# Fitting a nanobody to a greasy, acid-rimmed site on an Acetobacteraceae toxin

This site on a toxin from Acetobacteraceae posed a mixed chemical problem. Its mostly helical surface set leucines, a methionine and aromatic rings beside a lysine and many carboxylates, so a binder had to cover the hydrocarbon without burying charges unpaired.

Toxin sequence: MKQLVFSPAAKNDLLNIWDYGADNFGEDAADRYHDEIMDIMERVAAGVYQGRDASHIRAGYLKYNLRREVAFYRESDDRIEVIRILGGAMDHARHL

Starting nanobody (VHH): EVQLVESGGGLVQAGGSLRLSCVASGIVSRLLNMAWYRQPPGNERDWVATILLRFLEYADSVKGRFTVSRDNAKNTLYLQMNSLEPEDTATYYCWDERRNIWGQGTLVTVSS

The two are predicted to dock like this:
Amino acid sequence: MKQLVFSPAAKNDLLNIWDYGADNFGEDAADRYHDEIMDIMERVAAGVYQGRDASHIRAGYLKYNLRREVAFYRESDDRIEVIRILGGAMDHARHL
Amino acid sequence: EVQLVESGGGLVQAGGSLRLSCVASGIVSRLLNMAWYRQPPGNERDWVATILLRFLEYADSVKGRFTVSRDNAKNTLYLQMNSLEPEDTATYYCWDERRNIWGQGTLVTVSS
Repeated sequence: MKQLVFSPAAKNDLLNIWDYGADNFGEDAADRYHDEIMDIMERVAAGVYQGRDASHIRAGYLKYNLRREVAFYRESDDRIEVIRILGGAMDHARHL
Repeated sequence: EVQLVESGGGLVQAGGSLRLSCVASGIVSRLLNMAWYRQPPGNERDWVATILLRFLEYADSVKGRFTVSRDNAKNTLYLQMNSLEPEDTATYYCWDERRNIWGQGTLVTVSS
């Protein structure tokens, strides 16, 4: 199982996602979605889920579609590093 | 306005345990990105532990002995300190990074 690591920017993205959920659906819903995102990314790190190539956006990147966002990450021999978690409608190349 | 108040400090023998609390007062959302710092007598303030959403980080000097946790229903951050040593003697502060607000501190004294 590879180590799952989040960049500082990705942690800030998770805070913003939490805030959006809390403002629109309540804090319990925001917590549940955060837990869902974490579970999905842990399964990616375990090799249970596989992301898709995102090299056309940024060389060496992979992506995994979440409910409303896309997680962009890099993979090495021992780790999965989540770089950003961006809204699905965003211009991802501009924000990576 | 948000205010942070630490409590639970005191005098304890080496090898003992204490649980510190940091209560946020005021009308606030949940405490998402919080940290504990400590200032030993005559020294600079040192980072101890951070909790950000579900991410936990600890200074090497406290790993395995200290545990940070959060109770959202009470707007309270905790620091469980086990296996205390005299070097842990310090004033302990909680910090809300998102709001850049510090508590006033609680003194922990660990005797031999």

All structures and outcomes here were computed, and none was measured. Numbering is sequential along each chain, with no antibody scheme applied.

In the starting model, the nanobody's L32 (CDR1) and L52, L53 and F55 (CDR2) covered the hydrophobic patch. Around them, R30 paired with toxin E27, D28 and D31, R54 with toxin D35, E57 with toxin K11, and R98 with toxin D19. Each variant was built on and compared with the best design so far, called the reference. Swaps always refer to the nanobody.

## 1. L52M/L53W

L52M/L53W ranked worse than the starting design. In CDR2, L52 had rested against toxin K11 and L15, and L53 among toxin L14, L15, W18 and H34. The variant could not be placed reliably. An indole may have been too bulky at 53, though the flexible methionine could also have contributed.

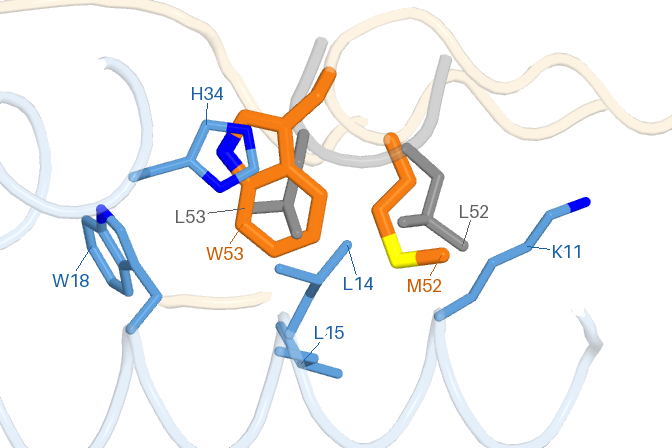
L52M and L53W near toxin K11, L14, L15, W18 and H34, with old side chains gray, new ones orange and toxin residues blue. Here and below, any dashes link polar atoms that lie close in one sampled model; the discussion ignores those that don't recur across predictions.

## 2. L53S/R54H

With L53S/R54H, computed binding went down sharply, and no dependable pose emerged. Serine offered little to replace leucine against toxin L14, L15 and W18, while a mostly neutral histidine was unlikely to preserve the salt bridge from R54 to toxin D35.

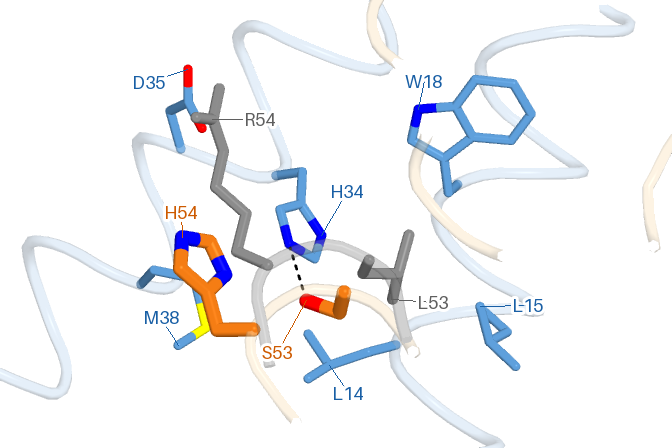
L53S and R54H beside toxin L14, L15, W18, H34, D35 and M38.

## 3. S29Y/F55Y

S29Y/F55Y underperformed in silico. F55 had touched toxin F6, K11, L14 and M38, but Y55 kept only M38, perhaps because a hydroxyl suited this greasy spot poorly. In CDR1, S29 had grazed toxin E27, whereas Y29 found no stable partner. Neighbouring R30 also lost its packing, salt bridge and a hydrogen bond with that glutamate.

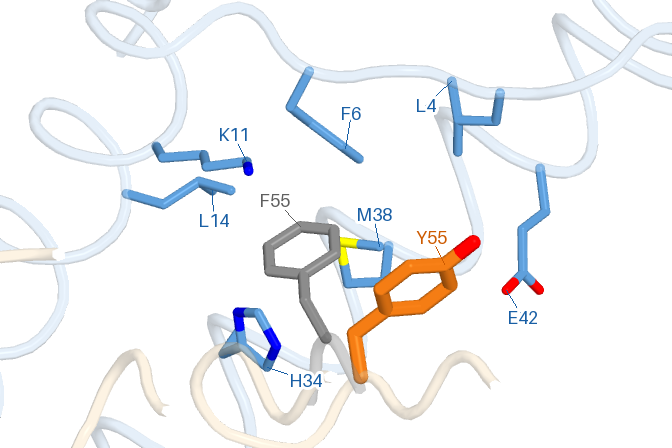
F55Y among toxin L4, F6, K11, L14, H34, M38 and E42.

## 4. R30I/R54K

R30I/R54K was a poorer predicted binder. I30 still leaned on toxin W18 but gave up the hydrogen bonds to E27 and the salt bridges to the toxin's E27/D28/D31 cluster. K54 reproduced arginine's contacts with toxin H34 and D35, making position 30 the likelier source of the loss.

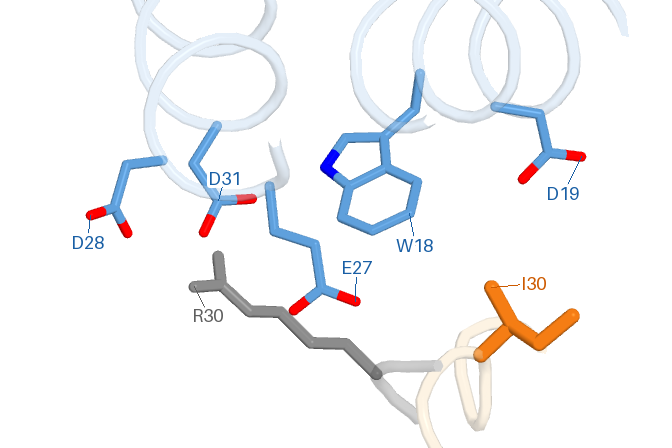
R30I facing toxin W18, D19, E27, D28 and D31.

## 5. V28T/N100G

V28T/N100G outperformed the starting design in silico and became the reference. V28 in CDR1 had made no lasting contact, and T28 only brushed toxin E27. Position 100 in CDR3 had no steady partner before or after, so the contacts did not explain the gain.

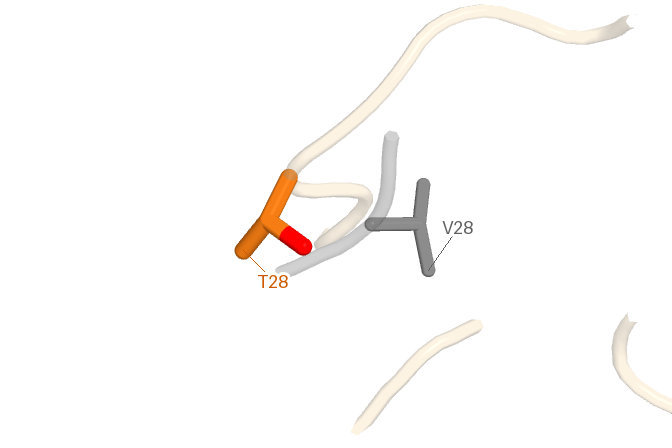
V28T, with no toxin residue near enough to be drawn.

## 6. L32E/E57I

Computed binding went down with L32E/E57I. E32 stayed against toxin L15 but lost leucine's contact with W18, while I57 traded the salt bridge to toxin K11 for packing on toxin F6. The pose shifted, taking L53 off toxin L14 and F55 off toxin K11. Adding a charge beside hydrocarbon while removing a paired one probably outweighed the new contacts formed elsewhere.

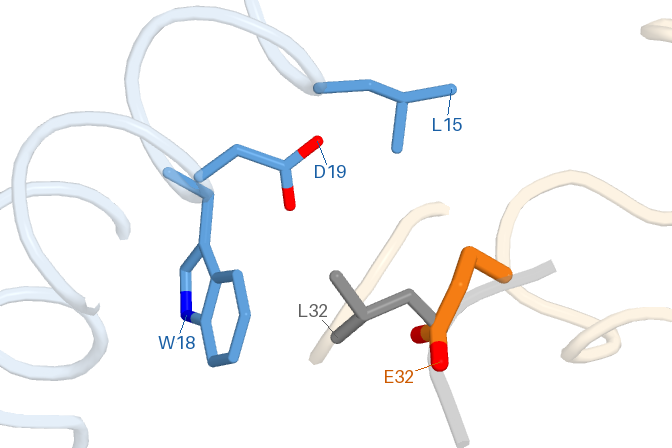
L32E next to toxin L15, W18 and D19.

## 7. L32V/R54H

L32V/R54H ranked better, and both swaps were carried forward. The smaller V32 still covered toxin L15 and W18. H54 gave up the salt bridge to toxin D35, instead hydrogen bonding to toxin H34 and lying against M38. Meanwhile, L52 left toxin L15 and F55 left toxin M38. Valine may have fitted more neatly, but neither swap could be credited alone.

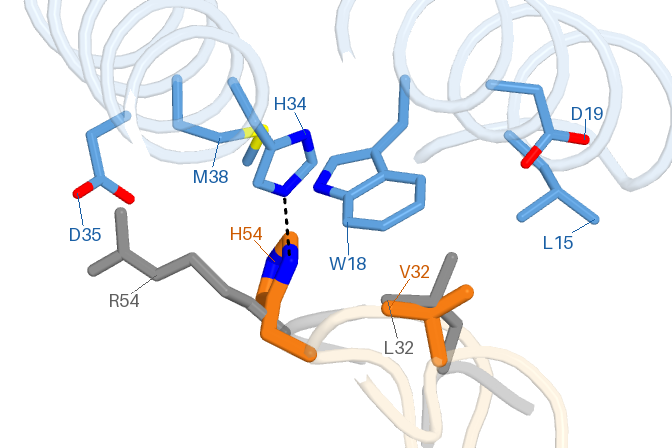
L32V and R54H with toxin L15, W18, D19, H34, D35 and M38.

## 8. L53Y/F55D

L53Y/F55D was a far poorer predicted binder and gave no trustworthy complex. Aspartate put a charge where F55 had met toxin F6, K11 and L14, and stripping water from a carboxylate is costly. Tyrosine may also have crowded the space L53 had filled by toxin W18 and H34.

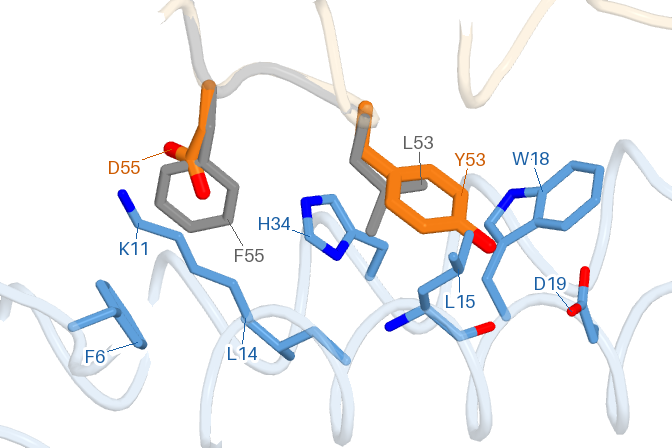
L53Y and F55D laid onto the earlier design's pose, near toxin F6, K11, L14, L15, W18 and H34.

## 9. H54R/F55I

Computed binding went up greatly with H54R/F55I, which became the reference. The restored arginine packed against toxin H34 and M38, made a backbone hydrogen bond to H34, and formed salt bridges with toxin D35, D39 and E42. I55 sat against toxin F6 and M38, giving up K11 and L14, while L52 gained packing on toxin K11 and L15.

The starting R54 had reached only D35 among those acids. The smaller neighbour at 55 may have let it settle further along the helix, although the two swaps were not tested separately.

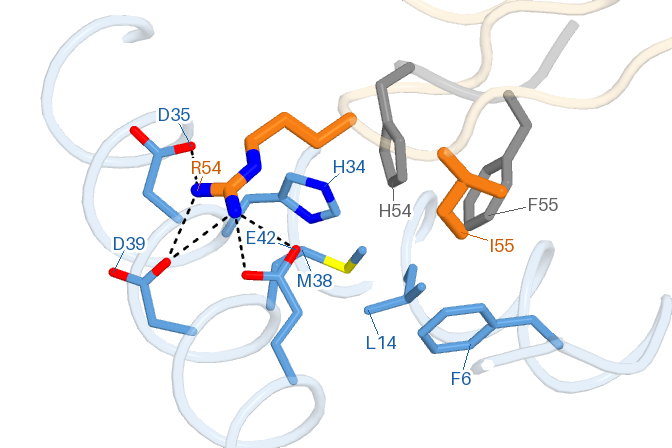
H54R and F55I alongside toxin F6, L14, H34, D35, M38, D39 and E42.

## 10. L53N/I55Y

L53N/I55Y ranked far worse. N53 hydrogen bonded to toxin D31 and still touched H34, but abandoned toxin L14, L15 and W18. Y55 kept isoleucine's partners, adding toxin K11 and a hydrogen bond to the backbone of toxin F6. The new polar bonds apparently could not repay the loss of central hydrophobic packing.

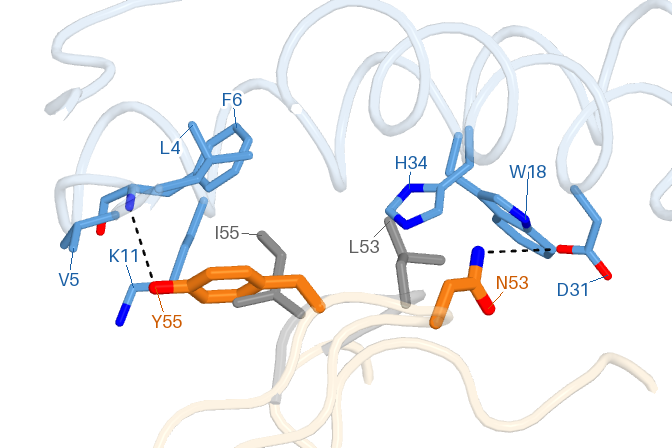
L53N and I55Y amid toxin L4, V5, F6, K11, W18, D31 and H34.

## 11. R30N/I55Y

R30N/I55Y underperformed the reference in silico. N30 retained packing on toxin W18 and E27 and hydrogen bonded to the latter, but its neutral amide could form no salt bridges. Y55 spread onto toxin V5 and K11 and bonded to the F6 backbone, while L53 lost toxin L15. Either the missing charge or the larger ring could have been responsible.

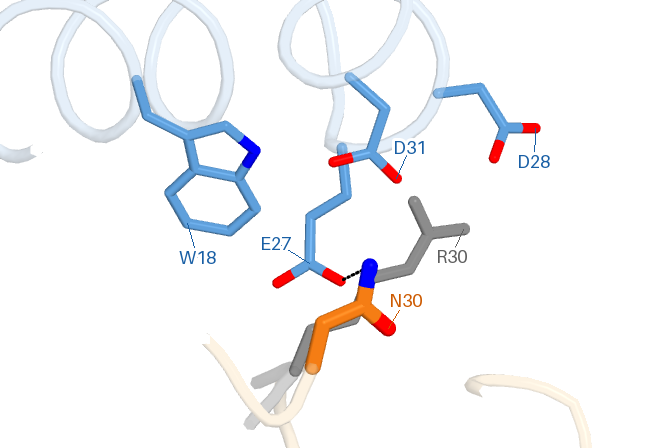
R30N opposite toxin W18, E27, D28 and D31.

## 12. S29I/R98S

S29I/R98S sent computed binding far down, leaving the pose uncertain. S29 had only skimmed toxin E27, whereas R98 in CDR3 had paired with toxin D19. Losing that salt bridge was the simpler explanation, though isoleucine might also have disturbed CDR1.

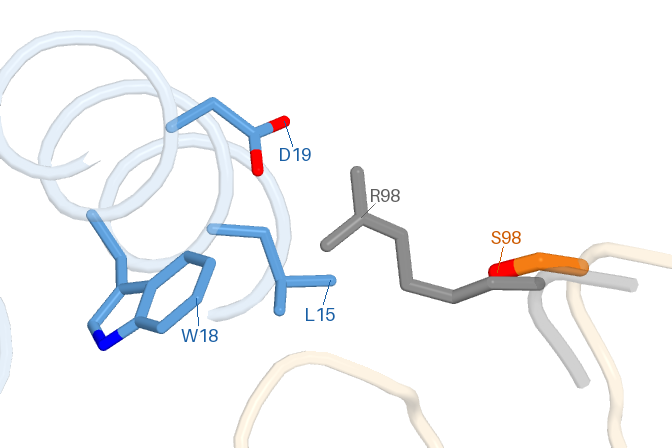
R98S laid onto the earlier design's pose, beside toxin L15, W18 and D19.

## 13. R54K/I55D

R54K/I55D ranked far worse, with no convincing placement on the toxin. Lysine kept the charge but lacked the broad guanidinium that had engaged toxin D35, D39 and E42. Aspartate was probably unwelcome both against toxin F6 and M38, where I55 had sat, and near those acids.

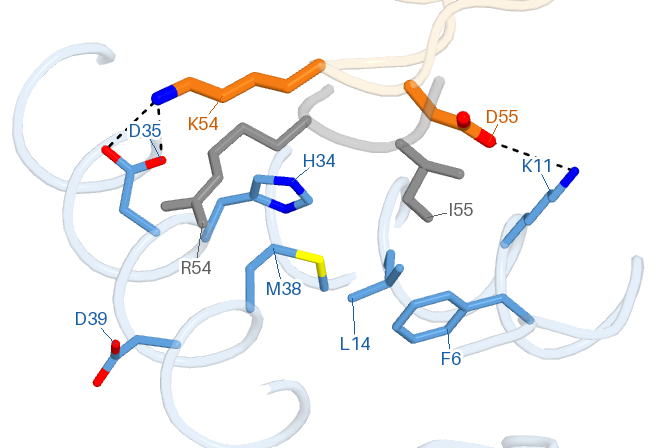
R54K and I55D near toxin F6, K11, L14, H34, D35, M38 and D39.

## 14. I55F/E57L

I55F/E57L underperformed by a wide margin in silico. L57 scarcely reached toxin K11, glutamate's former salt-bridge partner. F55 added packing on toxin K11 and L14, but R54 lost its backbone hydrogen bond to toxin H34, and L52 slipped off toxin L15. Broader coverage by the ring seemingly did not offset these losses.

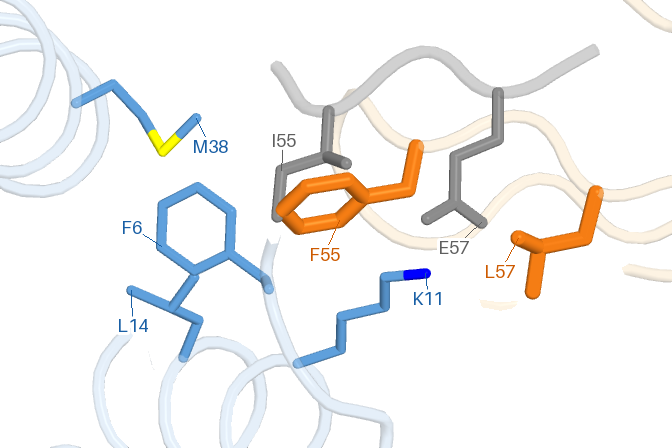
I55F and E57L by toxin F6, K11, L14 and M38.

## 15. R30H/R54H

R30H/R54H made a much poorer predicted binder. H30 hydrogen bonded to toxin E27 and D31, and H54 to toxin H34 and D35, yet the salt bridges to both acidic clusters disappeared. This suggested that hydrogen bonds could not stand in for positive charge at both positions at once.

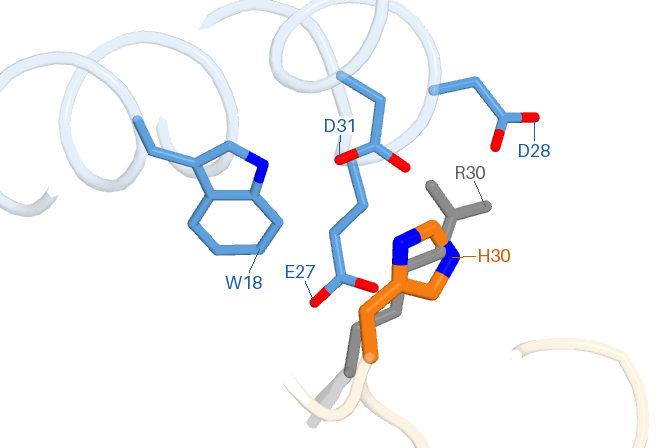
R30H with toxin W18, E27, D28 and D31.

## 16. V32L/I55L

V32L/I55L ranked worse. The leucines kept the same partners, toxin L15 and W18 for position 32 and toxin F6 and M38 for 55, although R30 lost its hydrogen bond to the backbone of toxin E27. The contacts explained little, but β-branched side chains may have positioned the loops more favorably.

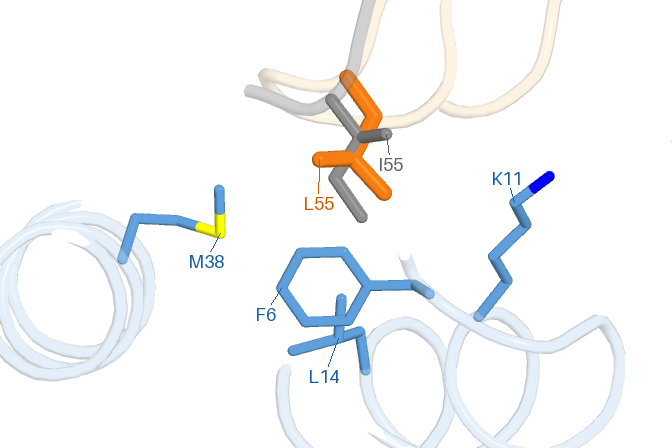
I55L near toxin F6, K11, L14 and M38.

## 17. R30L/L52A

Computed binding fell steeply with R30L/L52A. L30 remained against toxin W18 and E27 but could not pair with the acids. A52 still touched toxin K11 and L15, while V32 lost toxin L15 and I55 lost toxin M38. Missing charge and looser packing plausibly both contributed.

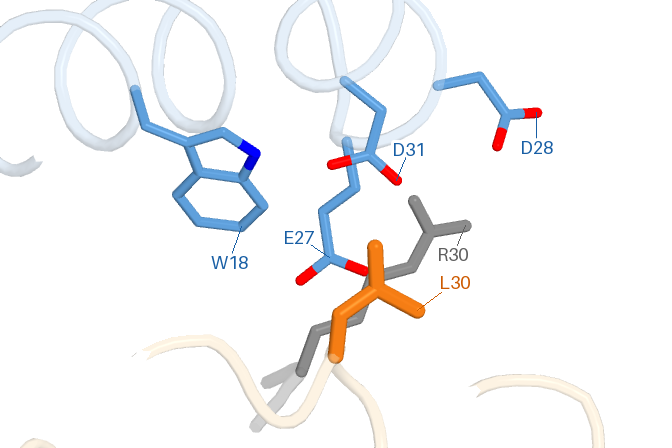
R30L beside toxin W18, E27, D28 and D31.

## What this toxin wants from a binder

The best design was variant 9, a far better predicted binder than the start, with a confidently modelled interface. It carried V28T/L32V/F55I/N100G, with arginine back at 54.

Final sequence: EVQLVESGGGLVQAGGSLRLSCVASGITSRLVNMAWYRQPPGNERDWVATILLRILEYADSVKGRFTVSRDNAKNTLYLQMNSLEPEDTATYYCWDERRGIWGQGTLVTVSS

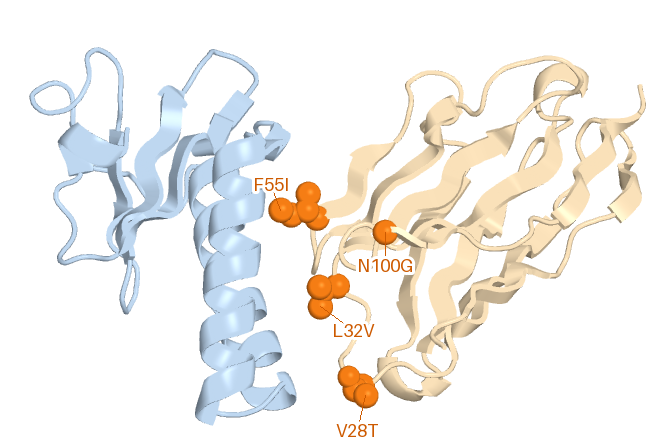
The whole final complex, with the toxin pale blue, the nanobody pale orange and side chains that differ from the start as orange spheres.

Since swaps always came in pairs, the preferences of single positions remained inferences. In the centre, the predictions favored medium-sized aliphatic side chains: V32 on toxin L15 and W18, L52 on toxin K11 and L15, L53 among toxin L14, L15, W18 and H34, and I55 on toxin F6 and M38.

At the rim they favored complementary charges: R30 for toxin E27, D28 and D31, R54 for toxin D35, D39 and E42, E57 for toxin K11, and R98 for toxin D19. Position 54 appeared to depend on context, since histidine featured in one gain and arginine reached its full set of acids once I55 was beside it. T28 and G100 had no clear interface role.

The predictions disfavored variants that put polar or aromatic residues at 53, acids at 32 or 55, or tyrosine at 55, as well as those that removed the charge at 30, 57 or 98. Overall, they favored a compact hydrophobic centre ringed by salt bridges, even over designs that offered larger rings or new hydrogen bonds.